The starting design is a helical minibinder of 82 residues, set against a glutaredoxin domain-containing protein from Saccharomycetaceae. All structures and outcomes here come from computational prediction, and none has been measured experimentally.

Target sequence: MVSQETINHVKDLINEKDVFVASKSYCPYSKAALNTLFTELNVPTSKALVLQVNQLPEGSDIQDALLELTGQRTVPNIYIKGKHIGGNDDLQILKQSGKLEKLLEGILE

Starting design: DYFYEYYKSPEFLLITLEGLREWAKQNPEEAQAVIEKNSGLSGEELLIELLLEYFKDVASDKEYEYAEDMAKAAVEVYKELQ

The two are predicted to dock like this:
Amino acid sequence: MVSQETINHVKDLINEKDVFVASKSYCPYSKAALNTLFTELNVPTSKALVLQVNQLPEGSDIQDALLELTGQRTVPNIYIKGKHIGGNDDLQILKQSGKLEKLLEGILE
Amino acid sequence: DYFYEYYKSPEFLLITLEGLREWAKQNPEEAQAVIEKNSGLSGEELLIELLLEYFKDVASDKEYEYAEDMAKAAVEVYKELQ
Repeated sequence: MVSQETINHVKDLINEKDVFVASKSYCPYSKAALNTLFTELNVPTSKALVLQVNQLPEGSDIQDALLELTGQRTVPNIYIKGKHIGGNDDLQILKQSGKLEKLLEGILE
Repeated sequence: DYFYEYYKSPEFLLITLEGLREWAKQNPEEAQAVIEKNSGLSGEELLIELLLEYFKDVASDKEYEYAEDMAKAAVEVYKELQ
């Protein structure tokens, strides 16, 4: 059961940097999202917080908190500038429409 | 439809196969359980079962709808690597 303390902590993590991604290191959908953000679009790593939740003892609690906050437990779970983007499909839709680059304005420059 | 074609692309399927390898290293009891449960299957059939178990961990409900098709496509890519 996820605590309110954990939910509040995750809210803080989401807003710590311009980009937040909850990920699993072996998840192909997470790998695709990270490639789009950090390799294709060159988001600086200094402006992002990426949590590999399979490598954190509190990882399952983080996913439970994200489920409570968003309705989404799965990875990748993506926020940009405090706005919940969703998963890889959602990110790629924004990329294809050109809206992702607009949302990342100021981050990429 | 776009995501279905991308998820079956050789590039994504190679990422998926490497992800399965990593998953099995980090989750050896789960991987071993699949192997033991399916000891009578061919190597290709066993790989499909391992991929399906892996997808239960990493795929959303929507992504899991493609899991069988992706597993079969990944086996074909794996055979080309042999």

The binder's first helix lies against the target's Asp89, Gln92, Ile93 and Gln96. Its second and fourth helices flank the target's Tyr26, Cys27 and Pro28, where a loop runs into a helix, while Glu63 on its fifth helix reaches the target's Tyr29. Each step makes replacements in the binder and is compared with the running best, initially this design.

Step 1 pairs Phe12Trp with Val58Leu. Phe12, on the second helix, rests against the target's Pro28 and Tyr29, and Val58, on the fourth, against its Tyr26, Cys27 and Pro28. The pair is predicted to be severely damaging. Trp12 keeps only Pro28, Leu58 trades Pro28 for Tyr29, and the binder's Tyr2 loses the target's Gln96. Larger side chains here may shift the whole binder, though either could be responsible.

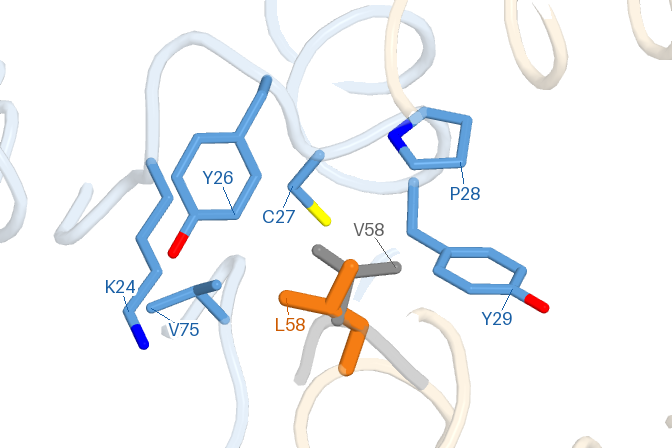
Val58Leu beside the target's Tyr26, Cys27, Pro28 and Tyr29, with the old side chain gray, the new one orange and target residues blue. These views use one predicted model apiece and draw its polar contacts as dashes; the text follows the consensus of the predictions, so the two can differ.

Step 2 tries Phe3Trp and Phe12Leu. Phe3, on the first helix, touches the target's Asp89, Gln92 and Ile93, while Phe12 covers its Pro28 and Tyr29. Affinity is expected to be greatly reduced. Trp3 gives up Gln92, and Leu12 gives up Tyr29. Both a larger and a smaller residue at position 12 have now lost that tyrosine, suggesting that phenylalanine fits it well, although neither was tested alone.

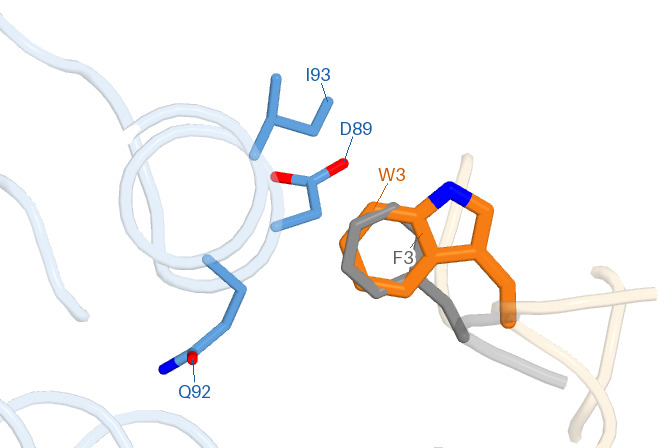
Phe3Trp with the target's Asp89, Gln92 and Ile93.

Step 3 combines Trp23Phe, where the second helix meets the target's Tyr26, with Ala59Thr, in a loop touching the target's Tyr29. This is predicted to diminish binding sharply. Both new residues keep their partners, but the binder's Tyr2 and Tyr7 lose hydrogen bonds to the target's Gln96 and Asp89. The local contacts do not explain so large an effect.

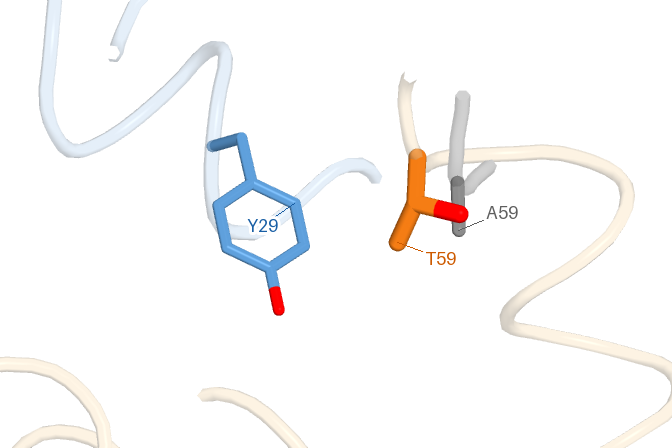
Ala59Thr next to the target's Tyr29.

In step 4 the replacements are Tyr7Phe and Glu63Met. Both original residues touch the target's Tyr29. Tyr7, on the first helix, also hydrogen-bonds to the target's Asp89, while Glu63 sits close to that same negative charge. The change is predicted to be highly damaging. The model cannot place this variant reliably, so its contacts are unknown. Removing both polar groups beside Asp89 may leave the aspartate without a partner.

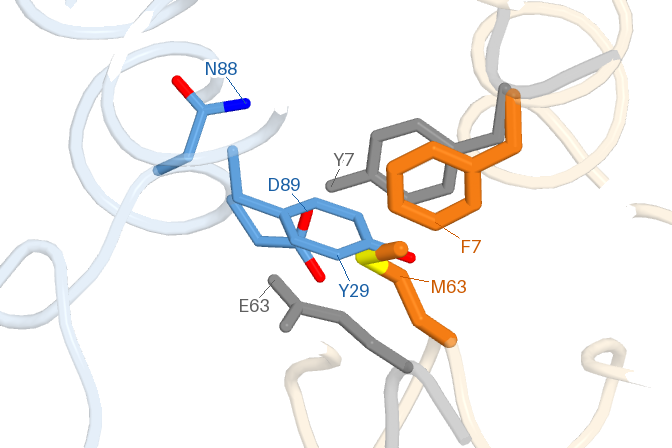
Tyr7Phe and Glu63Met, overlaid on the earlier design's pose, with the target's Tyr29, Asn88 and Asp89.

Step 5 brings Ala59Trp and Glu63Val, at two positions that touch the target's Tyr29. Together they are expected to reduce affinity steeply. Trp59 only grazes the target's Thr74, Val63 makes no lasting contact, and the binder's Val58 loses the target's Pro28. Tryptophan is probably too bulky for the alanine's place, and valine may be too short to reach.

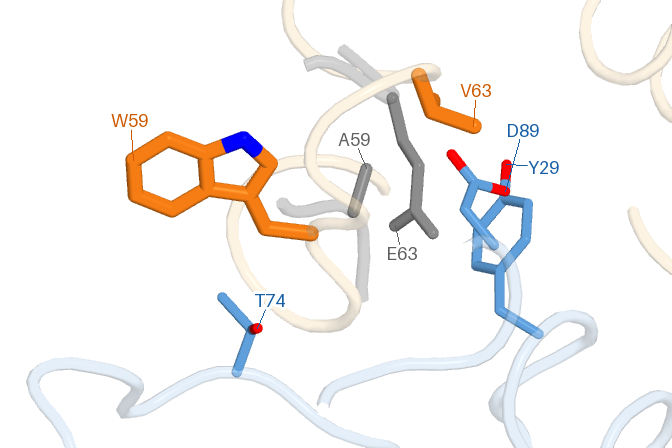
Ala59Trp and Glu63Val with the target's Tyr29, Thr74 and Asp89.

Step 6 makes a single replacement, Ile15Phe, where the second helix touches the target's Pro28 and Lys31. It is predicted to be advantageous and becomes the running best. Phe15 retains both partners and adds the target's Ala32 and Asn35, and the binder's Phe12 now reaches Ala32 too. The broad ring seems to cover helix surface that isoleucine left open, outweighing lost contacts such as that between the binder's Phe3 and the target's Gln92.

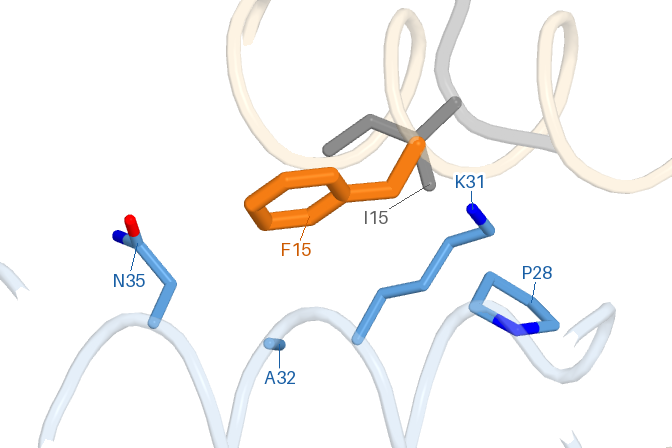
Ile15Phe with the target's Pro28, Lys31, Ala32 and Asn35.

Step 7 tests Phe15Gln with Phe55Leu. Phe15 spans the target's Pro28, Lys31, Ala32 and Asn35, whereas Phe55, on the fourth helix, just brushes its Pro28 and Tyr29. Binding is predicted to diminish greatly. Leu55 settles against Tyr29, but Gln15 only skims Pro28 and Lys31. A flexible polar side chain probably covers this patch poorly, though the leucine may also contribute.

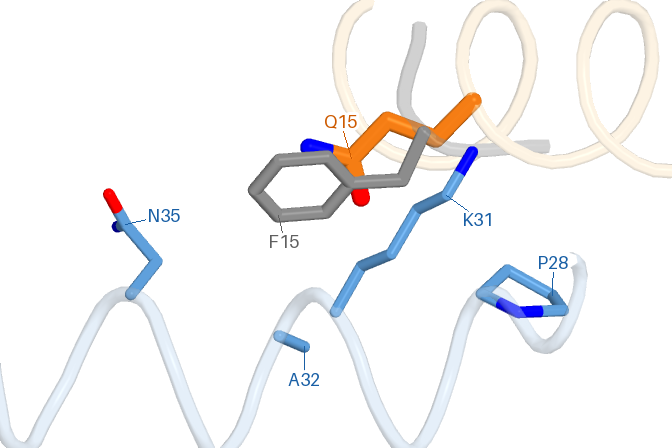
Phe15Gln with the target's Pro28, Lys31, Ala32 and Asn35.

Step 8 introduces Phe3His and Glu22Ala. Phe3 now lies against the target's Asp89 and Ile93. Glu22, on the second helix, touches the target's Tyr26 and forms a salt bridge with its Lys31. The combination is predicted to be very damaging. His3 hydrogen-bonds to Asp89 but loses Ile93, and Ala22 has no salt bridge and hardly reaches Tyr26. The new hydrogen bond apparently cannot repay these losses.

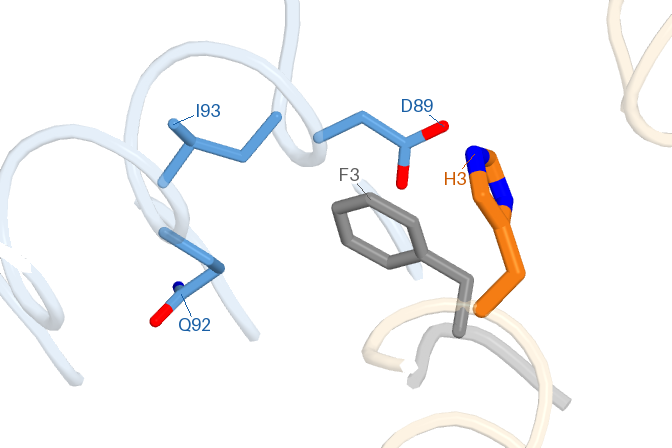
Phe3His near the target's Asp89, Gln92 and Ile93.

Step 9 joins Phe3His to Val58Leu, removing a ring from the target's Asp89 and Ile93 and a valine from its Tyr26, Cys27 and Pro28. This is expected to reduce affinity heavily. His3 again misses Ile93, and Leu58 again swaps Pro28 for Tyr29. The binder's Asp57 also loses its bonds to the target's Lys24 and Tyr26. The repeated shifts suggest that both replacements fit poorly, although neither is isolated.

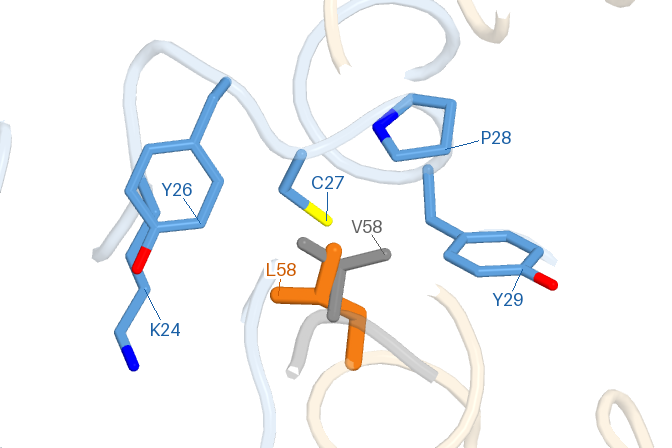
Val58Leu with the target's Lys24, Tyr26, Cys27, Pro28 and Tyr29.

Step 10 moves a hydroxyl along the first helix with Tyr2Phe and Phe3Tyr. Tyr2 touches and hydrogen-bonds to the target's Gln96, while Phe3 meets its Asp89 and Ile93. The exchange is predicted to be tolerated, with little change, and the running best stands. Phe2 contacts the target's Asp89, Gln92 and Gln96. Tyr3 loses Ile93 and hydrogen-bonds to Asp89, while the binder's Tyr7 stops doing so. Gains and losses may simply cancel.

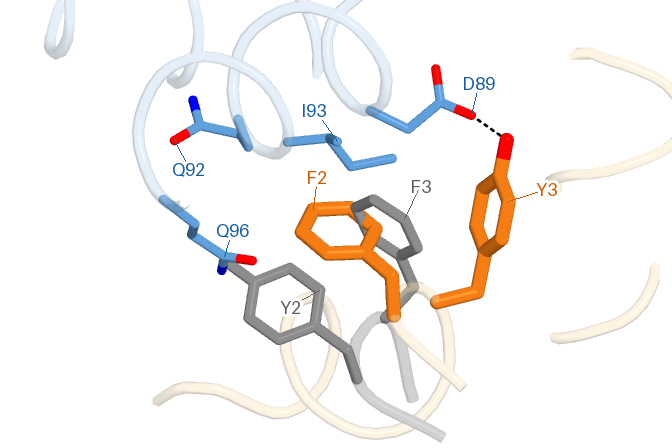
Tyr2Phe and Phe3Tyr with the target's Asp89, Gln92, Ile93 and Gln96.

Step 11 is Glu63Phe alone, replacing the acid that touches the target's Tyr29 and sits near its Asp89. It is predicted to diminish binding drastically. Phe63 leans on Asp89 and leaves Tyr29, as does the binder's Ala59. Removing the like charge is thus not enough, perhaps because a bulky nonpolar ring is a poor neighbour for aspartate and disturbs the fit around Tyr29.

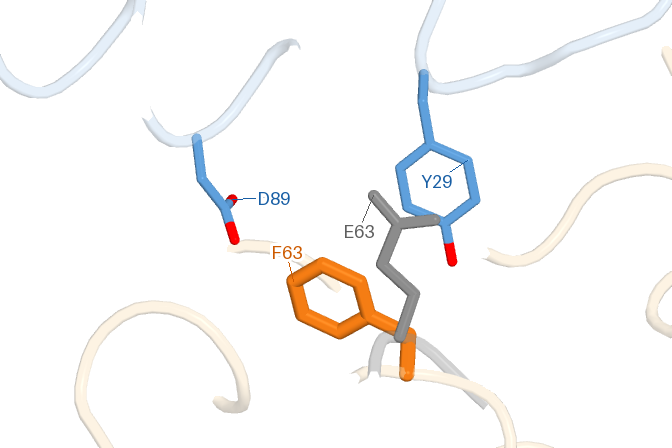
Glu63Phe with the target's Tyr29 and Asp89.

Step 12 couples Phe15Ile with Leu47Phe. Phe15 covers the target's Pro28, Lys31, Ala32 and Asn35, and Leu47, on the fourth helix, has no regular contact with the target. Affinity is expected to be reduced. Ile15 retreats to Pro28 and Lys31, and Phe47 stays off the interface. Undoing the gain of step 6 is the likeliest cause.

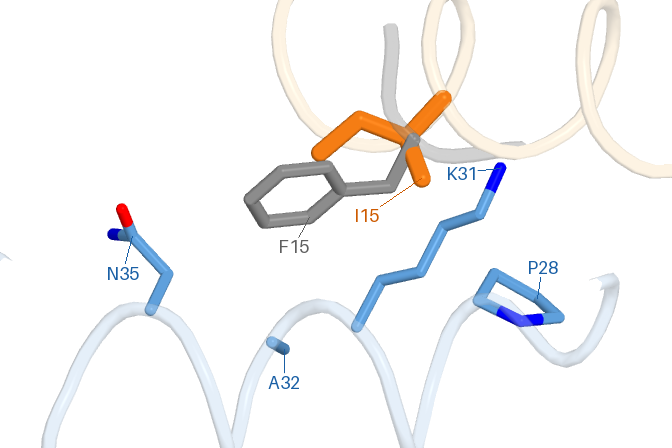
Phe15Ile with the target's Pro28, Lys31, Ala32 and Asn35.

Step 13 takes Phe3Tyr, at the target's Asp89 and Ile93, together with Phe15Ile, on the patch from its Pro28 to Asn35. This pairing is predicted to be damaging. Tyr3 touches only Ile93, Ile15 again misses Ala32 and Asn35, and the binder's Glu22 loses its salt bridge to the target's Lys31. The result is consistent with position 15 needing the larger ring.

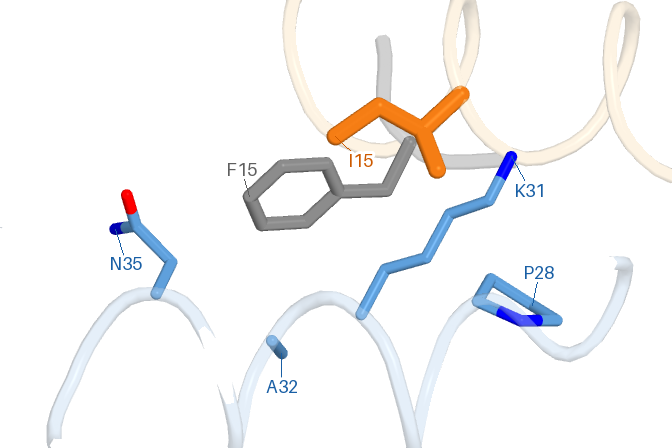
Phe15Ile shown against the target's Pro28, Lys31, Ala32 and Asn35.

Step 14 makes Tyr6Phe and Glu63Gln. Tyr6, on the first helix, hydrogen-bonds to the target's Asn88 and Gln92 and rests against the latter, while Glu63 touches its Tyr29 near Asp89. The two are expected to enhance affinity, and both enter the running best. Phe6 contacts the target's Ala32 and Gln92, and the binder's Tyr7 picks up the bond to Asn88. Gln63 keeps Tyr29 and hydrogen-bonds to Asp89. An amide of glutamate's size plausibly turns repulsion into attraction, which methionine, valine and phenylalanine cannot do, but Phe6 may share the credit. The gain comes even though the binder's Asp57 loses its bonds to the target's Lys24 and Tyr26.

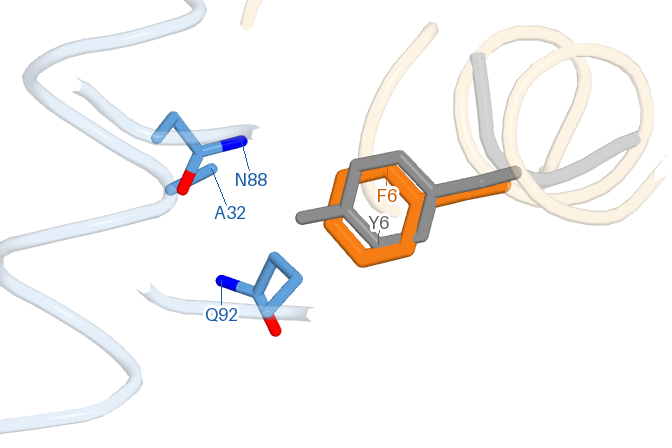
Tyr6Phe with the target's Ala32, Asn88 and Gln92.

Step 15 tries Tyr2Phe and Val58Thr. Tyr2 now lies against the target's Gln92 and Gln96, and Val58 against its Tyr26, Cys27 and Pro28. The pair is predicted to boost binding and is carried forward. Both new residues keep the same partners, and the binder's Tyr54 gains contact with the target's Tyr26. Threonine, unlike leucine, preserves valine's compact branched shape, but the contacts do not clearly explain the gain or show which replacement supplies it.

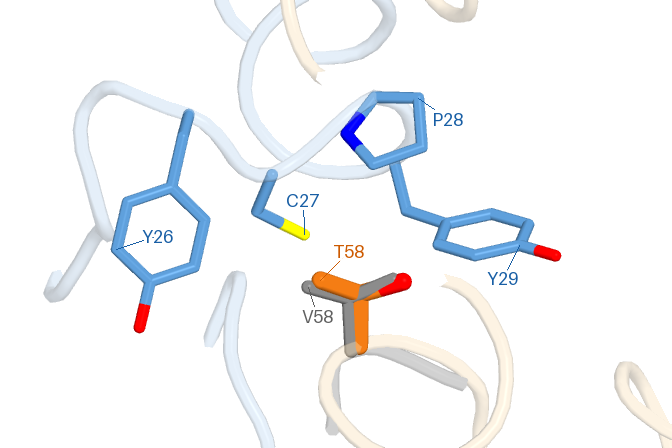
Val58Thr with the target's Tyr26, Cys27, Pro28 and Tyr29.

Step 16 combines Phe3Tyr with Gln26Met. Phe3 touches the target's Asp89 and Ile93. The binder's Gln26, on the second helix, hydrogen-bonds to the target's Ser25 and Asn54 and rests against its Tyr26. Binding is predicted to be diminished. Tyr3 bonds to Asp89 but leaves Ile93, and Met26 keeps only the tyrosine contact. Methionine cannot replace the amide's hydrogen bonds, which probably accounts for part of the loss.

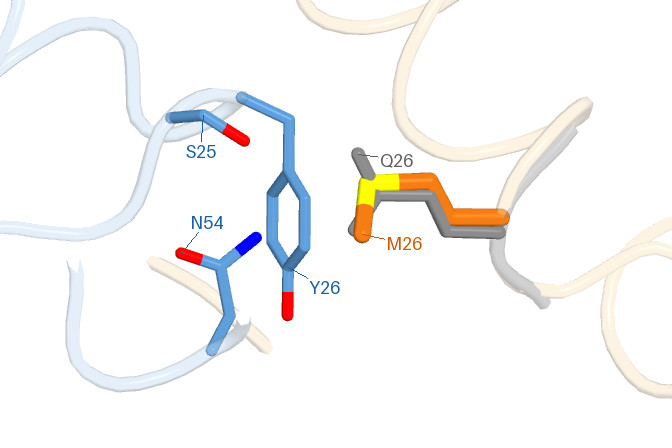
Gln26Met with the target's Ser25, Tyr26 and Asn54.

Step 17 applies Gln26Glu to that same contact with the target's Ser25, Tyr26 and Asn54, along with Ile35Arg on the third helix, which has no persistent contact with the target. These are predicted to be tolerated, making no real difference, and are not kept. Glu26 retains Tyr26 and the bond to Asn54, though not the bond to Ser25, and Arg35 stays off the interface. Retaining some hydrogen bonding here may be enough.

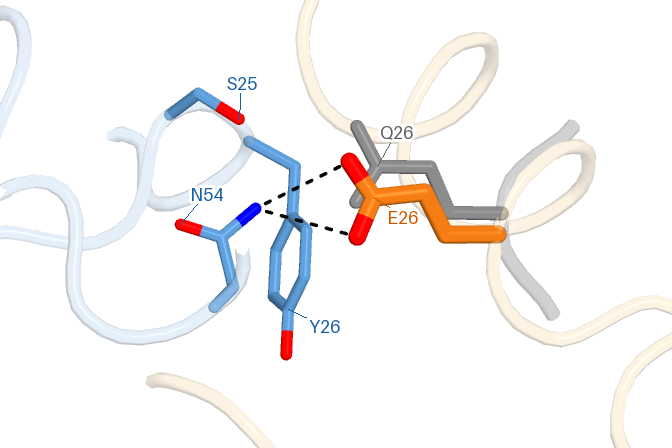
Gln26Glu with the target's Ser25, Tyr26 and Asn54.

The best design overall is the one from step 15, carrying Tyr2Phe, Tyr6Phe, Ile15Phe, Val58Thr and Glu63Gln. Its interface is modelled with confidence, and these replacements together are expected to enhance affinity greatly over the start.

Final design: DFFYEFYKSPEFLLFTLEGLREWAKQNPEEAQAVIEKNSGLSGEELLIELLLEYFKDTASDKQYEYAEDMAKAAVEVYKELQ

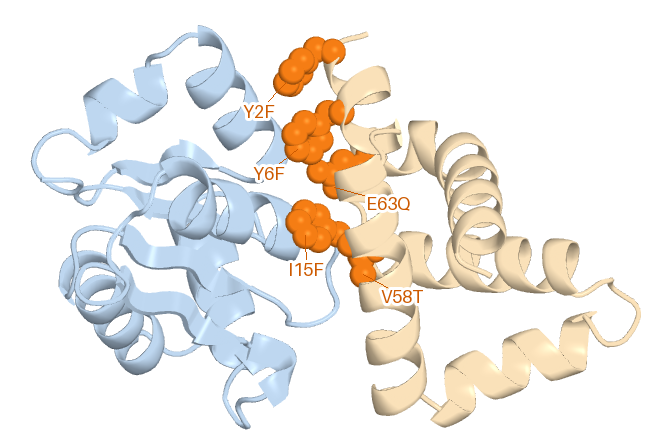
The final complex, with the target pale blue, the binder pale orange and the side chains that differ from the start as orange spheres.

For this target, the predictions favor aromatic coverage of the helix from Pro28 to Asn35. The binder's Phe15 has the clearest support, with Phe12 and Phe6 alongside it, and phenylalanines at binder positions 2 and 3 cover the target's Asp89, Gln92, Ile93 and Gln96. Around the target's Tyr26 to Tyr29, they favor compact residues at binder positions 58 and 59, here threonine and alanine, with the binder's Trp23 and Tyr54 against the target's Tyr26.

They also favor polar partners for the target's polar groups: the binder's Tyr7 and Gln63 at Asp89, its Glu22 at Lys31, and a hydrogen-bonding residue at its position 26 near Asn54. The changes to avoid are added bulk at binder positions 58 and 59, nonpolar residues at 63, a smaller or polar residue at 15, and giving up the phenylalanine at 3 or 12. Most of these were tested in pairs, so only the predicted benefit of Ile15Phe and the predicted cost of Glu63Phe rest on single replacements.